The surface our binder covers is a stretch of strands and loops, rich in acidic side chains, with a phenylalanine among them. It belongs to an SMI1/KNR4 family protein from Polyangia, and the binder is a nanobody of 115 residues.

Here is the target: MAKNRIYAACEAMDDDFNFFRGGPPGAAAIAALEAELGRPLPPGHRELVAAAGCVAVVANDKVWPAPQAYEIRPRWQMIRGLELFGVAPSGHPLELAGKRAELVELTEDEDLIPLGKVIGVNRWLCADVDGDVQWWEQDEGAFVDGVVEAVEEFLDQLAKDKQKIKKEGVQRS

And here is the starting nanobody: EVQLVESGGGLVQTGDSLRLSCAASGSDISNKDMAWFRQAPGKQRELVARVTSDNEAHYADFAKVRFTISRDTAKQTVYLQMSSLRPEDTAVYYCAVLINGRKYWGQGTQVTVSS

Co-folded model of the target and the binder:
Amino acid sequence: MAKNRIYAACEAMDDDFNFFRGGPPGAAAIAALEAELGRPLPPGHRELVAAAGCVAVVANDKVWPAPQAYEIRPRWQMIRGLELFGVAPSGHPLELAGKRAELVELTEDEDLIPLGKVIGVNRWLCADVDGDVQWWEQDEGAFVDGVVEAVEEFLDQLAKDKQKIKKEGVQRS
Amino acid sequence: EVQLVESGGGLVQTGDSLRLSCAASGSDISNKDMAWFRQAPGKQRELVARVTSDNEAHYADFAKVRFTISRDTAKQTVYLQMSSLRPEDTAVYYCAVLINGRKYWGQGTQVTVSS
């Protein structure tokens, strides 16, 4: 499995997406995060953190308008991006350590580590104590083949959905 | 409490077929994400195949052609049909289920493939 495949997949998204990237942290910052978590970050994700700290990819509002707070759309049209957490400056919304408490509140499981979150819905990419990765949403878990595979599959579908939005526009209720 | 019991492992020869079973009790697994993993000695455990809540099957690359996962909801059992077995398939095979985002393991069943 090639290092930085997640970063490359994010970078390959076209100009209809905004691609935020942090900065590569030093090895000490990664080690400190893993010590705080009590275990290593999963393969693929650790390499992303080493390369970029954290990232987010989100559809451009001009192409795919963000829903208003109480707007109802088909669920797939709510899914506009992905945040991948990691090492980030104190107070940054993509800092993994800061997201852990939120995930514990949602799952009631202190052993899940937040790797990322879908933008638009409350779906999380999580690692368990065995290092196995799942999508979690509304008390439902779904196994994934690995972090790289999950992110690549998600971004591929997101790009297809964006093309559909460009052709047909968003459906409003 | 969900319990998973794997069976069907054993010693077989290269080229043989084998069907593993994972019987579930204590929870209804009809619409749950379930998977087979394997772990060879000295190696990391790896996903082999999974069946989604909607009964779609997904496979690791090494398994796509030779292995089939299926679920029998009436028997509350998940199967792994393995064909064209090779020595590198030698491992302990584990069944797992996600219930409310929590993973539960079976005890595992040994598969040994001789040349």

Every structure and binding outcome you will meet comes from a predictive model, and none has been measured. Numbering runs sequentially along each chain, with no antibody scheme.

At the start, the binder's Ala35, Phe37, Arg50, Leu98 and Lys103 surround the target's Phe143. Arg50 also pairs with the target's Asp145, and Lys103 with its Asp128, Asp130 and Asp132. In each round, a script mutates the best design so far, which we call the parent.

We begin with D33Y and A96V, and this variant is predicted to bind far less favorably than the parent. The binder's Asp33, in CDR1, lies against the target's Ala142 and hydrogen-bonds to the backbone of Phe143, while its Ala96, in CDR3, grazes Phe143. Both replacements are larger, so crowding is plausible, but the model cannot place the variant reliably, and we cannot blame either mutation alone.

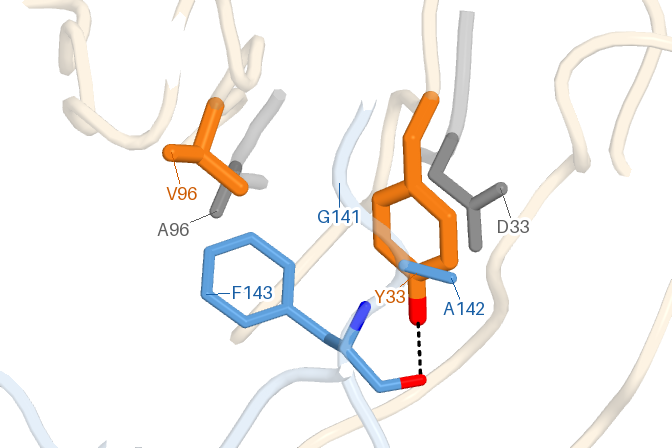
D33Y and A96V near the target's Gly141, Ala142 and Phe143, with old side chains gray, new ones orange and target residues blue. Throughout, dashed lines are the polar contacts of just the one model drawn; some don't hold up in repeat predictions, and the text doesn't count them.

Under D33Y with L98S, predicted affinity drops sharply. The binder's Leu98, in CDR3, covers the target's Gln134 and Gly141 through Phe143, and a small, polar serine would probably leave that patch poorly covered. But no dependable complex emerges, and Tyr33 remains an equally possible cause.

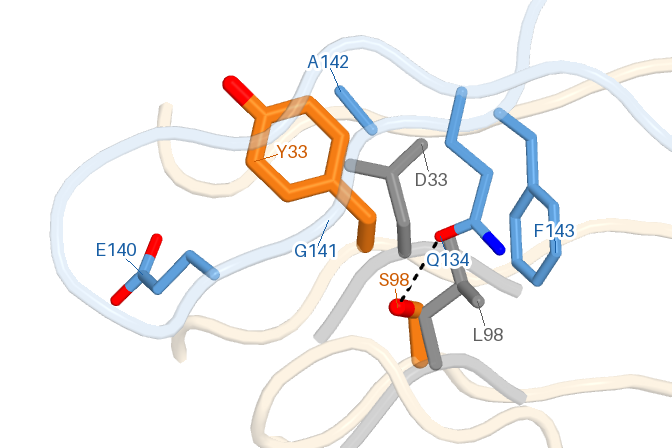
L98S and D33Y beside the target's Gln134 and Glu140 through Phe143.

Against the parent, R50Y with A96S is predicted to give a poorer binder. In CDR2, Tyr50 preserves the arginine's contacts with the target's Phe143 and adds Val144, but has no charge to pair with Asp145. Ser96 only grazes Phe143, as alanine does. The binder's Leu47 also loses Asp145, and its Trp105 loses a hydrogen bond to Asp130. I suspect the missing salt bridge, though two things have changed.

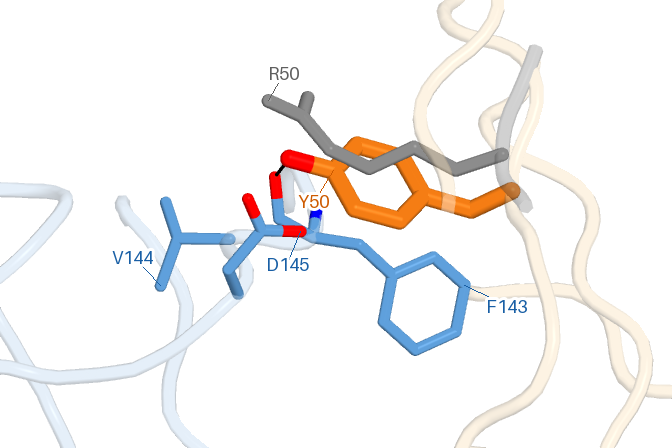
R50Y with the target's Phe143, Val144 and Asp145.

Next, S53N with G101W strengthens the modelled association, giving us a new parent. Position 53, in CDR2, has no lasting contact before or after. In CDR3, Trp101 retains the glycine's backbone hydrogen bond to the target's Gln134 and spreads its ring across Thr107, Asp109, Leu112, Trp136 and Asp139. The binder's Asn100 gains a backbone bond to Gly141. The newly buried surface is the likely explanation, although Asn53 may contribute.

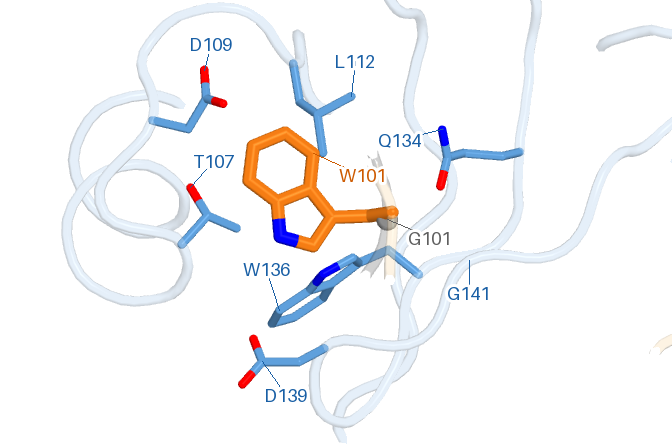
G101W among the target's Thr107, Asp109, Leu112, Gln134, Trp136 and Asp139.

The thing to know about D33K is that it strengthens the predicted interaction, so it too is carried forward. Lys33 trades the aspartate's contacts for a salt bridge to the target's Glu140, a hydrogen bond to the Gly141 backbone, and contact with Phe143. The binder's Ala96 settles against Phe143, while Phe37 loses Asp132, Leu98 loses Gln134, and Arg50 loses its bridge to Asp145. Removing a negative charge near so acidic a surface may outweigh those losses.

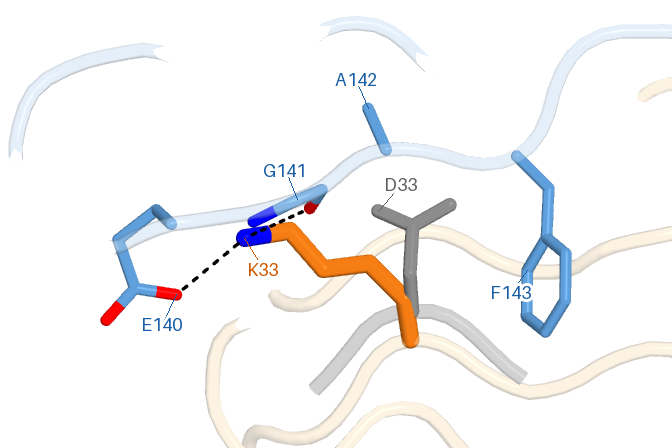
D33K beside the target's Glu140, Gly141, Ala142 and Phe143.

When I99M is introduced, the computed complex is much weaker, with no well-defined arrangement. The binder's Ile99 has no sustained contact with the target, so the contacts do not explain this. Perhaps its branched side chain helps shape CDR3.

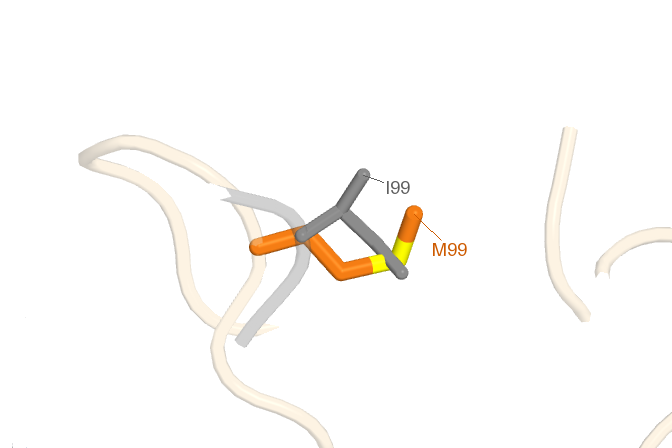
I99M laid onto the parent's pose, with no target residue close enough to draw.

In simulations, the W101R variant is predicted to bind far less favorably than the parent, and its position is uncertain. You might expect arginine to suit the target's Asp109 and Asp139. But the tryptophan also covers Thr107, Leu112 and Trp136, and here hydrogen-bonds to Asp109. Since glycine was tolerated, lost contact is probably only part of it; a charge may be costly on this partly nonpolar patch.

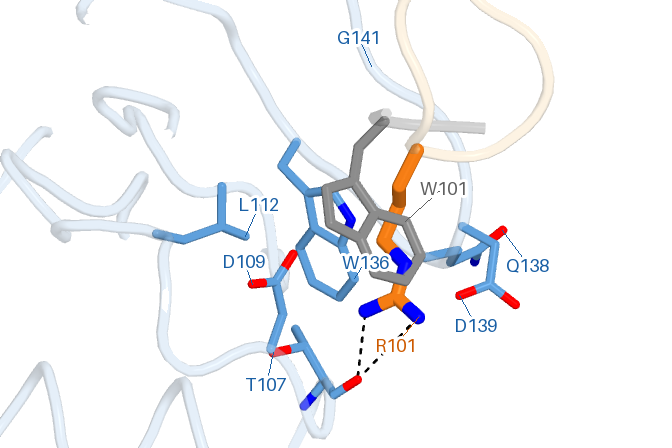
W101R near the target's Thr107, Asp109, Leu112, Trp136 and Asp139.

Under K103L, predicted affinity falls steeply, and the model finds no convincing complex. The binder's Lys103, in CDR3, bridges to the target's Asp128, Asp130 and Asp132 while lying against Phe143. Leucine could offer nonpolar contact, but would leave that acidic cluster without its partner, which likely explains the fall.

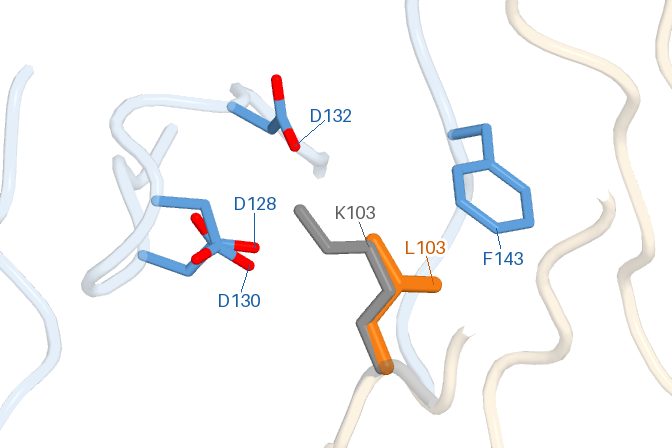
K103L laid onto the parent's pose, beside the target's Asp128, Asp130, Asp132 and Phe143.

A35Y with W101S is predicted to leave us a much poorer binder, without a trustworthy structure. The binder's Ala35, in CDR1, sits against the target's Phe143, where tyrosine may not fit. Serine at 101 gives up the ring that covers Leu112 and Trp136. Either could be responsible.

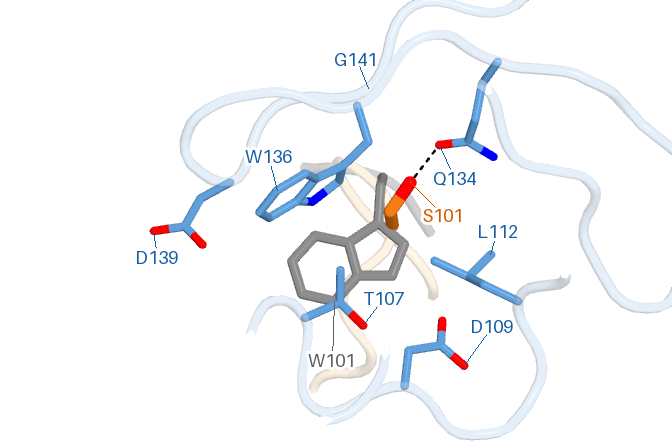
W101S near the target's Thr107, Asp109, Leu112, Gln134 and Trp136.

Relative to the parent, N100S hardly alters the modelled association, and we keep Asn100. Both residues bond backbone to backbone with the target's Gly141, an interaction that plausibly needs neither side chain.

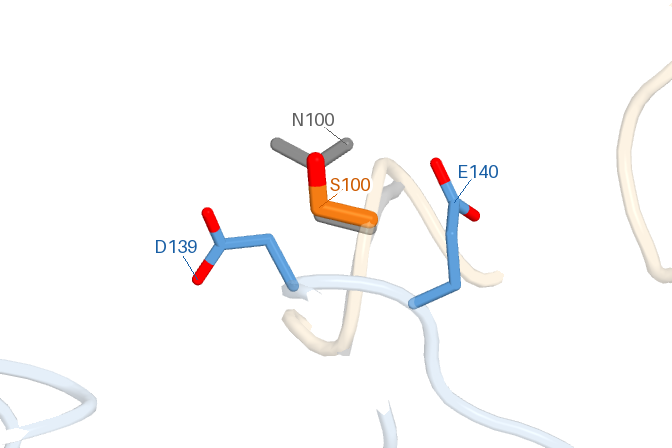
N100S next to the target's Asp139 and Glu140.

Now take K33R with L98E, which greatly weakens the predicted interaction and leaves the binding geometry unresolved. Arginine keeps the charge that pairs the binder's Lys33 with the target's Glu140, though with a bulkier tip. Glutamate puts a negative charge where leucine covers Gly141, Ala142 and Phe143. That looks the harsher substitution, but we cannot separate them.

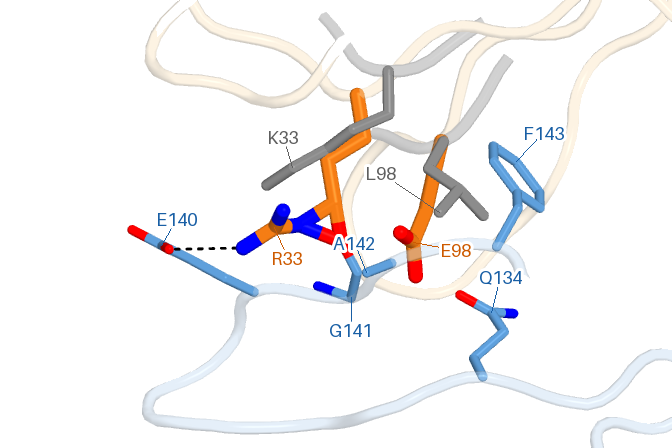
K33R and L98E with the target's Gln134 and Glu140 through Phe143.

When K33S and N100Y are introduced, the computed complex is tighter, and this becomes the parent. Ser33 gives up the bridge to the target's Glu140 and returns to the aspartate's contacts, Ala142 and the Phe143 backbone, now without a negative charge. Tyr100 keeps the backbone bond to Gly141 and takes over contact with Asp139 from Trp101. The binder's Phe37, Arg50 and Leu98 regain Asp132, Asp145 and Gln134, respectively. That recovery may explain the gain, but the credit belongs to the pair.

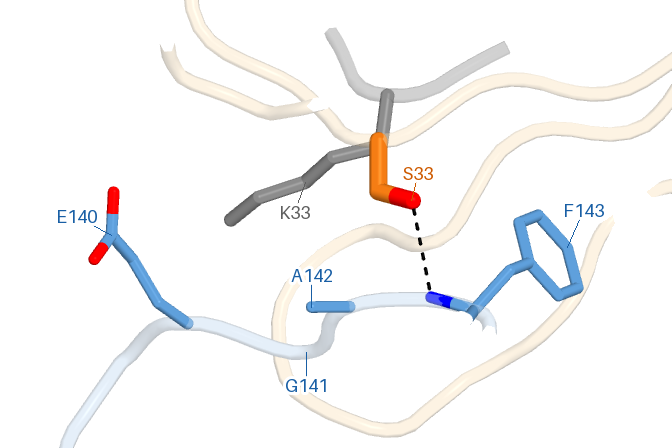
K33S beside the target's Glu140, Gly141, Ala142 and Phe143.

With R50Y on its own, the variant is predicted to bind less favorably than the parent. Tyr50 still lies against the target's Phe143 and Val144, but loses both the salt bridge to Asp145 and the hydrogen bond to the Phe143 backbone. The binder's Asn53 gains a bond to the Gly141 backbone, apparently too little compensation. Both tyrosine variants lack the charge, which suggests it matters here.

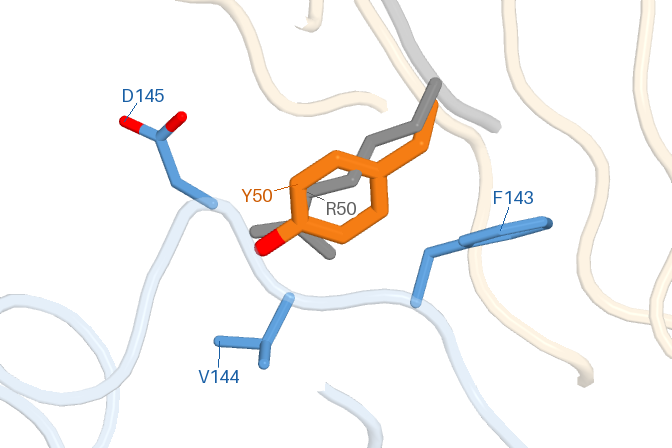
R50Y alongside the target's Phe143, Val144 and Asp145.

Under W101H with K103N, predicted affinity drops a long way, and the binder cannot be placed with confidence. Histidine offers a smaller, more polar ring to the target's Leu112 and Trp136, and asparagine cannot form salt bridges with the aspartate cluster. Losing Lys103 was damaging before, so we learn little about histidine itself.

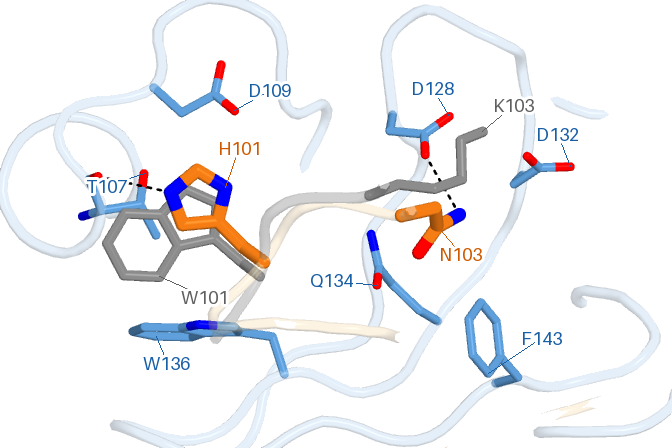
W101H and K103N near the target's Thr107, Asp109, Asp128, Asp132, Trp136 and Phe143.

A35G with A96I is predicted to make a far poorer binder, again with no reliable complex. In the parent, both alanines touch the target's Phe143. Glycine removes a methyl group and adds flexibility, while isoleucine adds branched bulk. Either might spoil the fit around that ring.

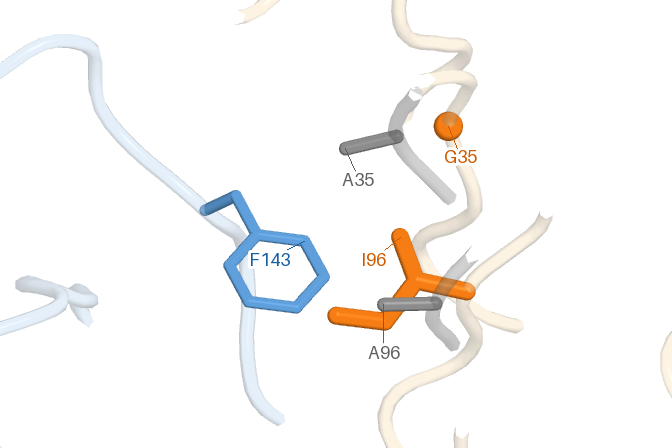
A96I and A35G around the target's Phe143.

N53L with Y100V leaves the modelled association about the same, so the parent stays. Leu53 rests against the target's Glu140, which asparagine only brushes. Val100 still touches Asp139, and its backbone bond moves there from Gly141. The binder's Leu98 gains Trp136, while Trp101 gains the target's Leu103 and Leu106 but loses Asp109 and its bond to Gln134. These exchanges seem to cancel.

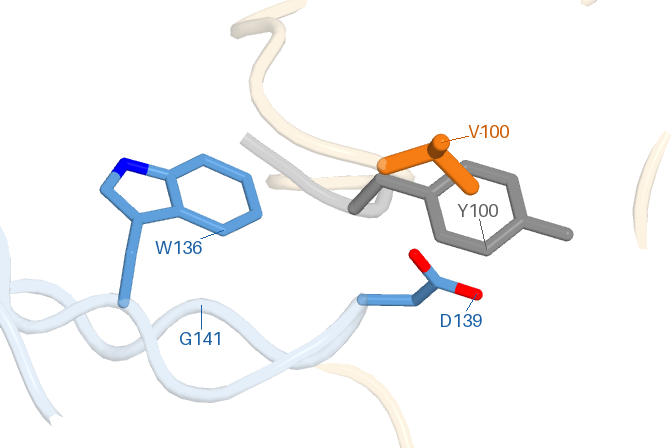
Y100V with the target's Trp136, Asp139 and Gly141.

What W101N does is weaken the predicted interaction. Asn101 hydrogen-bonds to the target's Gln134 and the Glu137 backbone and still touches Trp136, but no longer covers Thr107, Asp109 or Leu112. The binder's Tyr100 also loses its backbone bond to Gly141. This single mutation suggests that polar contacts cannot replace the tryptophan's broad ring.

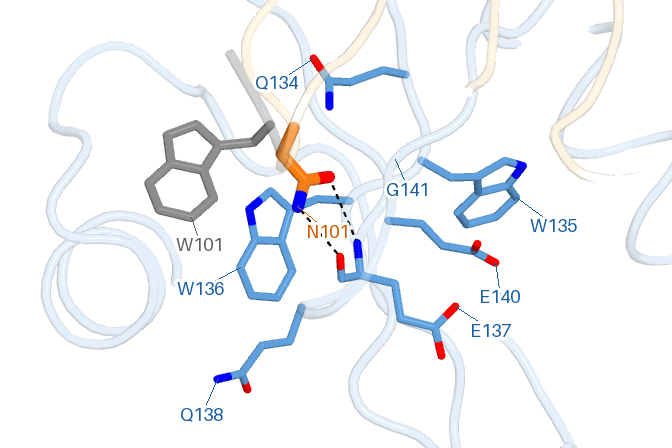
W101N near the target's Gln134, Trp136, Glu137 and Gly141.

That leaves the design from round twelve as the best overall. It carries D33S, S53N, N100Y and G101W, has a confidently modelled interface, and is predicted to bind far better than the start.

Here is its sequence: EVQLVESGGGLVQTGDSLRLSCAASGSDISNKSMAWFRQAPGKQRELVARVTNDNEAHYADFAKVRFTISRDTAKQTVYLQMSSLRPEDTAVYYCAVLIYWRKYWGQGTQVTVSS

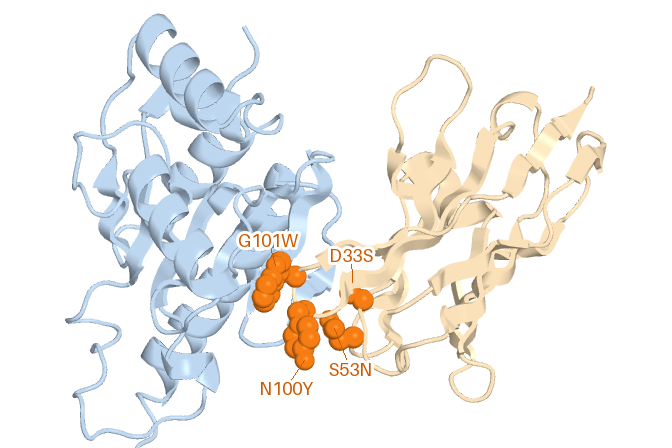
The final complex, with the target pale blue, the binder pale orange and the side chains that differ from the start as orange spheres.

So what does this target want? The predictions favor a close fit around its Phe143, made by the binder's Phe37, Leu98 and small alanines at 35 and 96. They favor positive charges facing its aspartates: Lys103 for Asp128, Asp130 and Asp132, and Arg50 for Asp145. And they favor tryptophan at 101, across the target's Thr107, Leu112 and Trp136.

At binder position 33, they prefer lysine to aspartate, and serine does better still in company with Tyr100. Positions 53 and 100 appear more forgiving. The predictions argue against removing either positive anchor, putting arginine or asparagine at 101, or swapping Ile99 for methionine. More tentatively, because those mutations came in pairs, they advise against added bulk around the target's Phe143 and polar replacements for the binder's Leu98.